Q: The target is a winged helix-turn-helix domain-containing protein from Microbacterium, with this sequence: MPVYAVPSLSPEVERAINVLGANAARLAVLGFIARHPGSLVSEIAEGTGLAVGTVKIHVSALTALEVLDPDPAVSVPYADRRGRHTRYTARVDALTAHYRDLGKLLGLTK

The starting antibody Fv, numbered sequentially along each chain, is: VH: QVQLVQSGAEVKKPGSSVKVSCKASGGNLLDYPISWVRQAPGQGLEWMGGIAPLLGLINYAQKFQGRVTITADESSAYMELSSLRSEDTAVYYCATSGPGSSYWVAGYWGQGTLVTVSS VL: DIQMTQSPSTLSASVGDRVTITCRASQNVIRQVAWYQQKPGKAPNLLIYKASNLHTGVPSRFSGSGSGTEFTLTISSLQPDDLATYYCQQNLWAGTFGQGTKVEVK

This is the structural model for those sequences.
């Protein structure tokens, strides 16, 4: 089998792919939160039809990619959370930037 | 830096409609959410609705549902208010969230458009 | 729609005073609250977003705090230029504004 060269993409484009293009479940989770700010994992799972465990994986990944804001923040120690469940909002500016980075890759102006 | 320029003042009769435009310079208006906010004379700010074109979102305040239509293209946003009444006399602002803000935050404002509704 | 109740409606303070304006949301809005300053005849200006983040170019005497349903705008040392009306806004669902607080400098 021939070995194919992997295209070299900028870090910005690779990040945009991880947010928007890598996974249908991740995109469904992200889209739900963007339209329903402040959602709990249970609400996201119900609205997307995904299992709670799947939603947890994707909100964790999207938070690490800096496109979701959890409340309480990830940095808040477990003891200080007082049993509160995390609610998520989307960073609209980050999403817009990722969308634009993919557009630039595709030769779309902007 | 985005600069927002709105269409000029209008005088309208009760029962008619008004369409106010908002044009961007120095950026792409559709990159960020766009809000419409009005202020009646001597009164506070009232959010009417907004559009986030890249997210496929249009949201209207309950008070204006059924009377307001918000649209946008690449360079301009529009707000149309129908079935006008005298209490709709106000200055109408467009605003965009811009970078570093979230959702319906109004980081950058147009100059305002006075709409007067009188018989 | 989420209601925002702002207090006080009017306040008078001396230059150098610490000024506090509060805003209560009818529902949990997390930290999705912004504060605006409006001078007569002008469009409002954003001061604070996400409850506590200072907007670019805003003097450091302005600060914001709160989460959930209770939010505060503080001016640590009131200046003559701070004569204005101040509005809170929740932006979790729609963009509901408080009714405003007129700040008068004695």

A: All structures and outcomes here are model predictions, untested by experiment.

Q: The first trial is light-chain I30S and W93L. I30 rests against target G38, D71 and R87, and W93 against target P37. What does the pair do to affinity?

A: It sharply reduces predicted affinity, so the starting design remains the template, our best so far. No reliable binding mode emerges. Both side chains shrink, probably giving up useful packing.

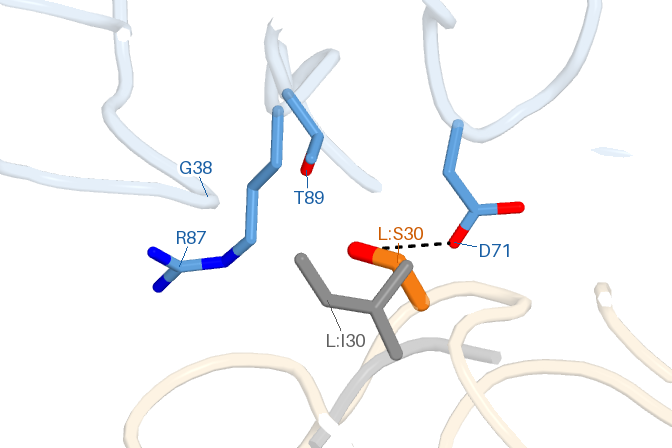
Light-chain I30S near target G38, D71 and R87, with the old side chain gray, the new one orange and the target blue. Here and below, any dashes link polar atoms that lie close in one sampled model; the text counts only contacts that most of the models share.

Q: Heavy-chain L57 grazes target A34 and R35, while heavy-chain G100 hydrogen-bonds through its backbone to target D93. Are L57R and G100F bad news for binding?

A: Yes, predicted binding suffers badly, and the placement becomes uncertain. Arginine may repel target R35, or phenylalanine may crowd the CDR-H3 loop.

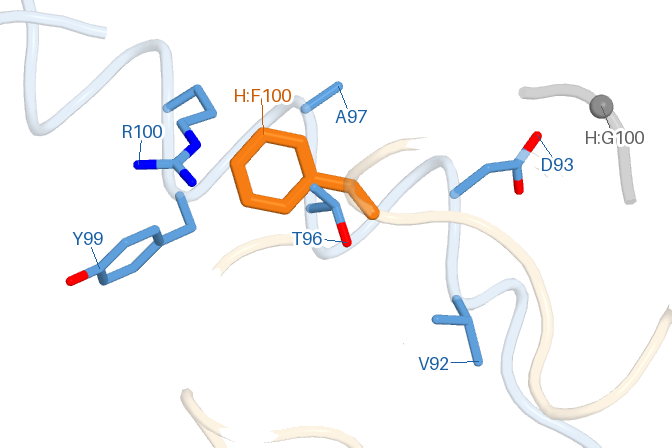
Heavy-chain G100F, overlaid on the template's pose, near target V92, D93 and T96.

Q: Heavy-chain L54 lies against target T96 and Y99. Heavy-chain Y103 touches target A34, P37 and V92 and hydrogen-bonds to A34's backbone. Your verdict on L54R with Y103L: tighter, looser or the same?

A: Much looser, by prediction, with no dependable pose. Leucine cannot make tyrosine's hydrogen bond, and arginine brings positive charge near target R100. Either could be responsible.

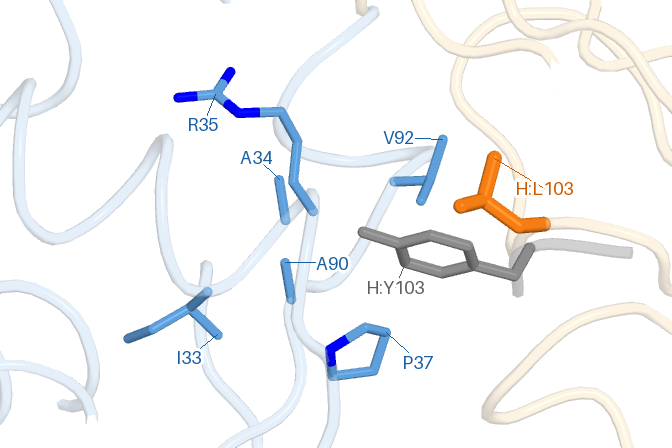
Heavy-chain Y103L, overlaid on the template's pose, near target A34, P37 and V92.

Q: Next come heavy-chain G100P, at the glycine bonded to target D93, and light-chain L92F, at a leucine touching target P37. Is this variant worse than the template?

A: Yes, it is predicted to be far worse, and its contacts are unresolved. Proline lacks a backbone NH to donate to aspartate, and phenylalanine may be too bulky beside P37.

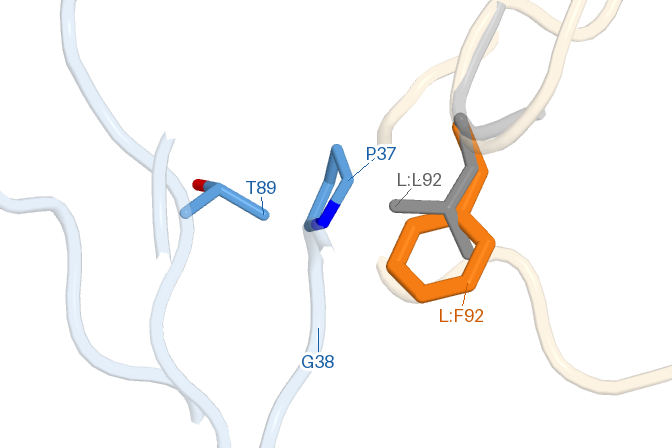
Light-chain L92F, overlaid on the template's pose, near target P37, G38 and T89.

Q: Heavy-chain G100A and Y103N alter the residues bonded to target D93 and A34. Would dropping this variant mean missing a better binder?

A: No, computed binding declines steeply, leaving no convincing pose. Even alanine may disturb a turn suited to glycine, while asparagine is probably too short to replace tyrosine.

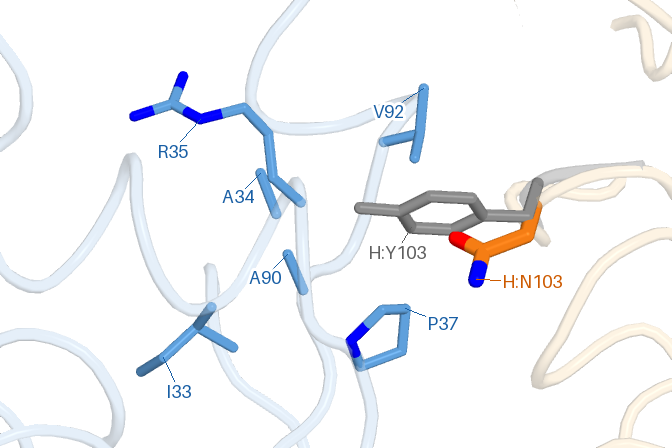
Heavy-chain Y103N, overlaid on the template's pose, near target A34, P37 and V92.

Q: Heavy-chain D31 touches target T96, hydrogen-bonds to it through the backbone, and forms a salt bridge with target R100. Is D31E, with Y103W at the heavy-chain tyrosine beside target A34, a gain or a loss?

A: A large predicted loss, without a trustworthy pose. Glutamate keeps the charge, so suspicion leans toward tryptophan, which is larger than tyrosine and lacks its hydroxyl.

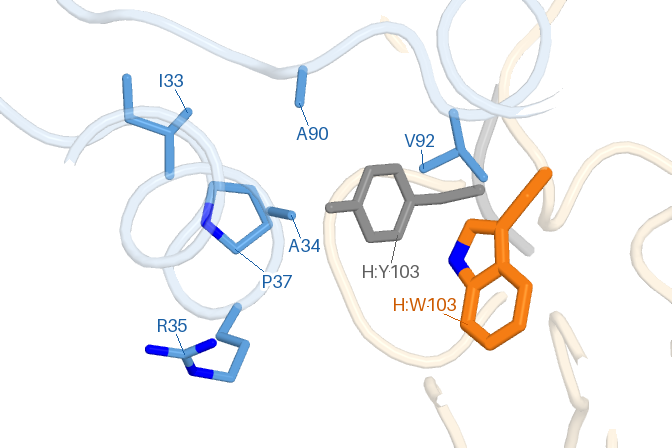
Heavy-chain Y103W near target A34, P37 and V92.

Q: Heavy-chain N28 brushes target R100, and heavy-chain Y103 still reaches target A34, P37 and V92. What do N28H and Y103H do to affinity?

A: They greatly reduce the modelled affinity, and no clear arrangement emerges. Histidine's shorter ring may not span the tyrosine's site, though N28H could contribute.

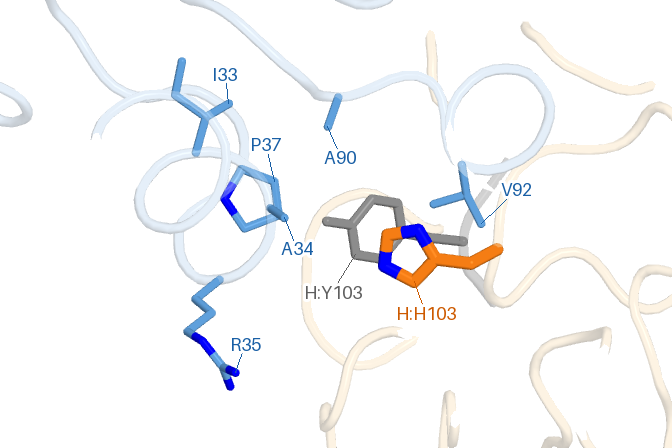
Heavy-chain Y103H near target A34, P37 and V92.

Q: In CDR-H2, heavy-chain A52 has no lasting target contact, and L54 meets the target helix at T96 and Y99. Are A52I and L54I bad news?

A: No, predicted binding rises, and this becomes the template. I52 just reaches target V92 and I54 sits against target Y99, although heavy-chain Y103 loses its packing on target A34. Branched hydrophobic side chains may fit this helix face better, but the contacts alone don't explain the gain or show which mutation supplies it.

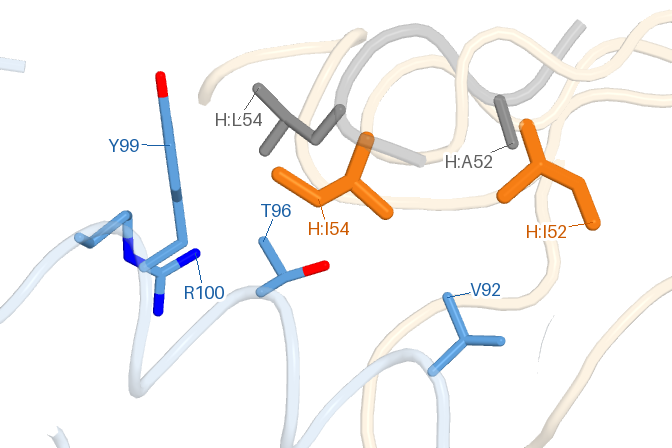
Heavy-chain L54I and A52I near target V92, T96 and Y99.

Q: In this template, heavy-chain Y32 skims target D93, and light-chain R31 lies against target D71. Tighter, looser or the same with heavy-chain Y32Q and light-chain R31I?

A: Far looser in the prediction, with the pose in doubt. Isoleucine removes a positive charge beside acidic D71, and glutamine removes a ring that may support the neighboring loops.

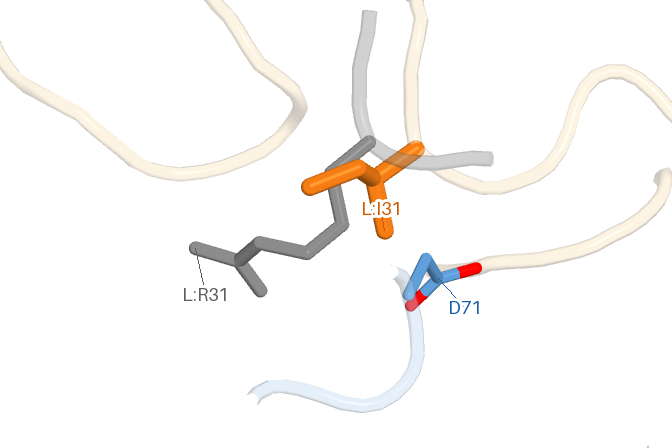
Light-chain R31I near target D71.

Q: Heavy-chain Y32S changes that same light contact with target D93. Heavy-chain Y103F changes the residue bonded to target A34 and touching P37 and V92. Is the pair worse than the template?

A: Yes, much worse as modelled, and it finds no reliable placement. Phenylalanine lacks only the hydroxyl, which suggests the bond to A34 matters, but losing the Y32 ring could also explain it.

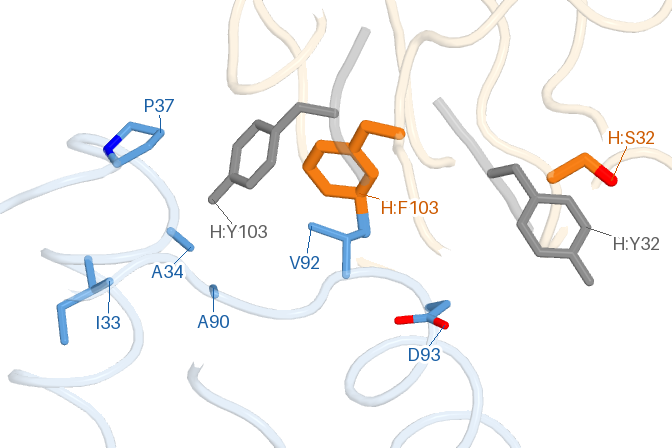
Heavy-chain Y103F and Y32S near target A34, P37, V92 and D93.

Q: Heavy-chain S102 hydrogen-bonds to the backbone of target A90, and light-chain W93 now only grazes target P37. Would skipping heavy-chain S102L with light-chain W93I mean missing a better binder?

A: No, predicted binding declines. Neither new residue holds a steady contact, and light-chain I30 loses target D71. Heavy-chain S101 gains a hydrogen bond to target D69 and contact with R91, and heavy-chain Y32 settles against target D93. These apparently fail to compensate, perhaps because leucine cannot replace serine's hydrogen bond.

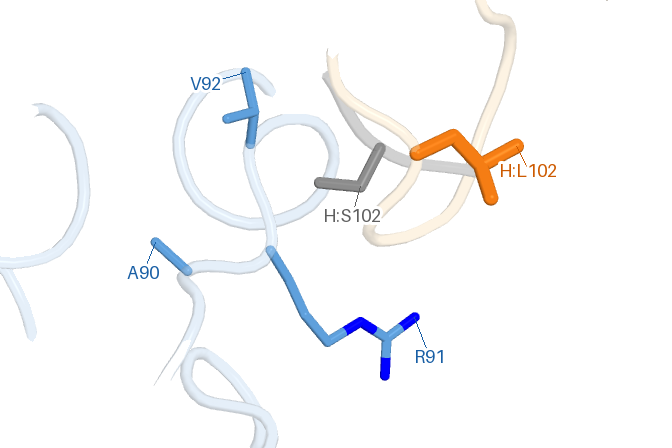
Heavy-chain S102L near target A90, R91 and V92.

Q: Light-chain I30 contacts target G38, D71 and R87, while light-chain W93 has its marginal contact with target P37. Are I30L and W93K a gain or a loss?

A: A predicted gain, and both are carried into the template. L30 keeps D71 and R87 but leaves G38, and K93 only brushes P37. Leucine may sit more comfortably against these strand residues, and lysine tolerates solvent well. No added contact explains the improvement, and neither mutation is isolated.

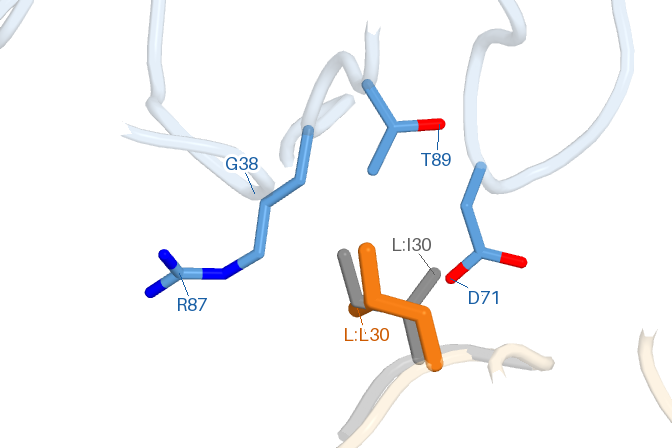
Light-chain I30L near target G38, D71 and R87.

Q: Heavy-chain S101 lightly touches target D93, and light-chain L30 rests on target D71 and R87. What do heavy-chain S101R and light-chain L30K do to affinity?

A: They lower predicted affinity severely, and the pose becomes unreliable. The nearby aspartates look inviting for positive charges, but target R87 and R91 may repel them, and the long side chains may not fit.

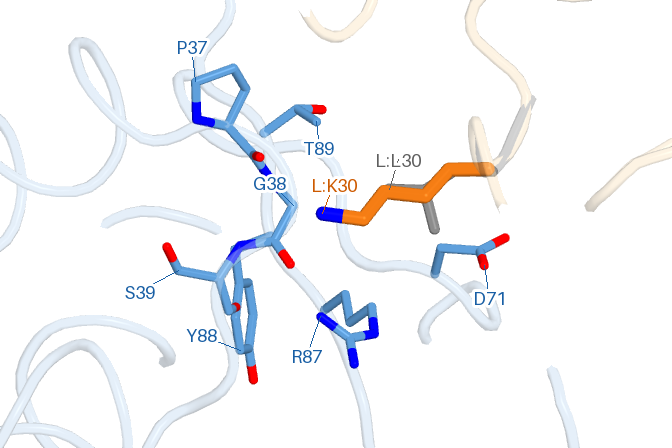
Light-chain L30K, overlaid on the template's pose, near target G38, D71 and R87.

Q: Heavy-chain D31 still engages target T96 and R100, and heavy-chain G98 skims target D93. Are D31E and G98P bad news?

A: No, the prediction is about neutral, so the template stays. E31 keeps the R100 salt bridge and T96 packing but loses the backbone hydrogen bond. P98 makes no steady contact, and heavy-chain Y103 slips off target P37. The retained charge may be what counts at position 31. This also points toward Y103W in the earlier D31E pairing, although the template differed.

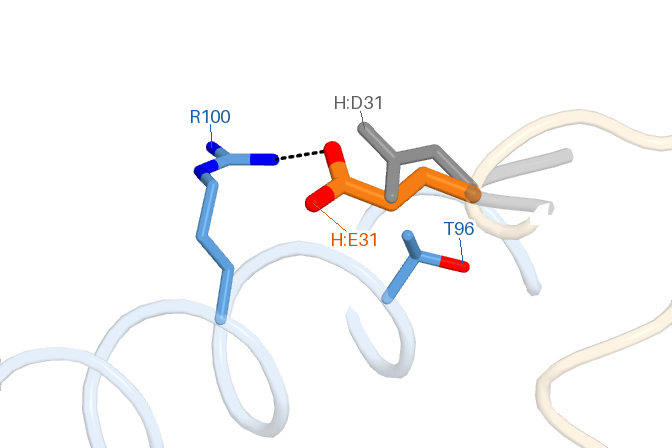
Heavy-chain D31E near target T96 and R100.

Q: Heavy-chain G98 has that faint contact with target D93. Heavy-chain Y103 now touches target A34, P37, A90 and V92 and retains its hydrogen bond. Your verdict on G98E with Y103H?

A: Looser, by prediction. H103 keeps only V92, and E98 has no lasting contact. Heavy-chain I52 gains packing on target V92, but heavy-chain D31 loses its bond to target T96 and heavy-chain L55 loses target A34. Histidine seems to fill too little of the site, and glutamate may be unwelcome near acidic D93.

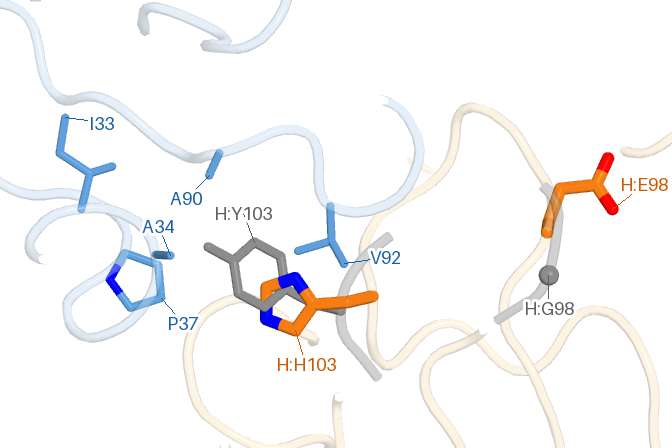
Heavy-chain Y103H and G98E near target A34, P37, A90 and V92.

Q: Heavy-chain P99 grazes target D93, and light-chain L30 lies against target D71 and R87. Is heavy-chain P99S with light-chain L30F worse than the template?

A: Yes, far worse in the prediction, with no credible pose. Serine may loosen a loop that proline stiffens, or phenylalanine may overfill the leucine's site.

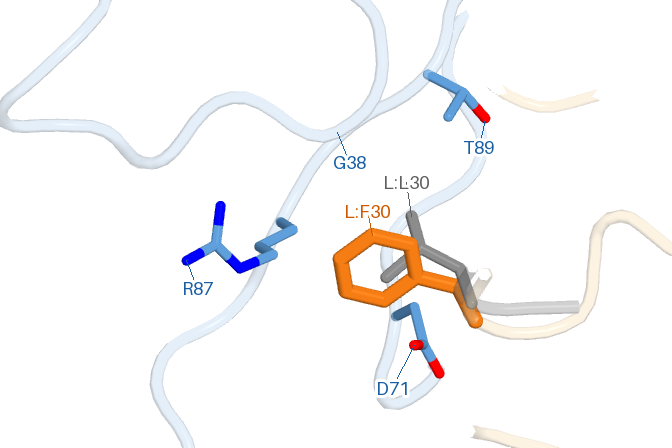
Light-chain L30F near target G38, D71 and R87.

Q: Which design is best overall?

A: The one carrying heavy-chain A52I and L54I with light-chain I30L and W93K. It is predicted to bind far better than the start, with moderate confidence in its interface. Its sequence is: VH: QVQLVQSGAEVKKPGSSVKVSCKASGGNLLDYPISWVRQAPGQGLEWMGGIIPILGLINYAQKFQGRVTITADESSAYMELSSLRSEDTAVYYCATSGPGSSYWVAGYWGQGTLVTVSS VL: DIQMTQSPSTLSASVGDRVTITCRASQNVLRQVAWYQQKPGKAPNLLIYKASNLHTGVPSRFSGSGSGTEFTLTISSLQPDDLATYYCQQNLKAGTFGQGTKVEVK

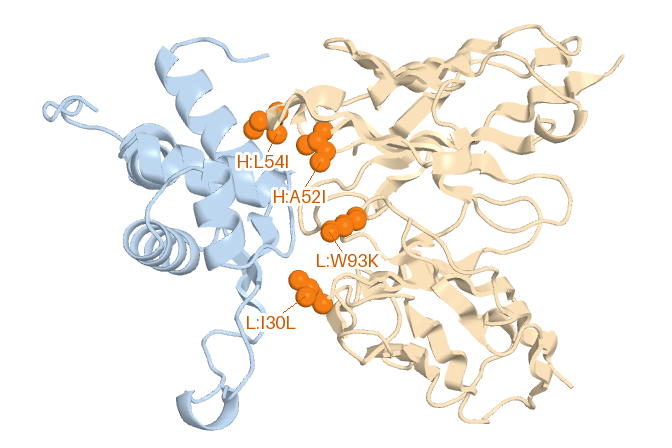
The final complex, with the target pale blue, the binder pale orange and side chains that differ from the start as orange spheres.

Q: What does this target want from a binder?

A: The predictions favor tyrosine at heavy-chain 103, its ring against target A34, P37, A90 and V92 and its hydroxyl available to A34's backbone. They also favor glycine at heavy-chain 100, bonded to target D93. Every variant replacing either fares worse, though each includes a second mutation.

Along the target's helices, they favor compact hydrophobic residues: heavy-chain P33 on V92, I54 on T96 and Y99, and L55 on A34, with its backbone bonded to R35. Heavy-chain 31 suits an acidic residue facing target R100.

On the light chain, they favor a medium aliphatic residue at 30 against target D71 and R87, leucine at 92 on target P37, and positive charges at R31 and K50 for target D71 and D69, although K50 also lies near target R91. Position 93 can do without tryptophan.

With the caution that paired mutations share the blame, the predictions argue against bulky substitutions in CDR-H3, new positive charges near the target's arginines, removing heavy-chain Y32, and small polar, charged or aromatic residues at light-chain 30.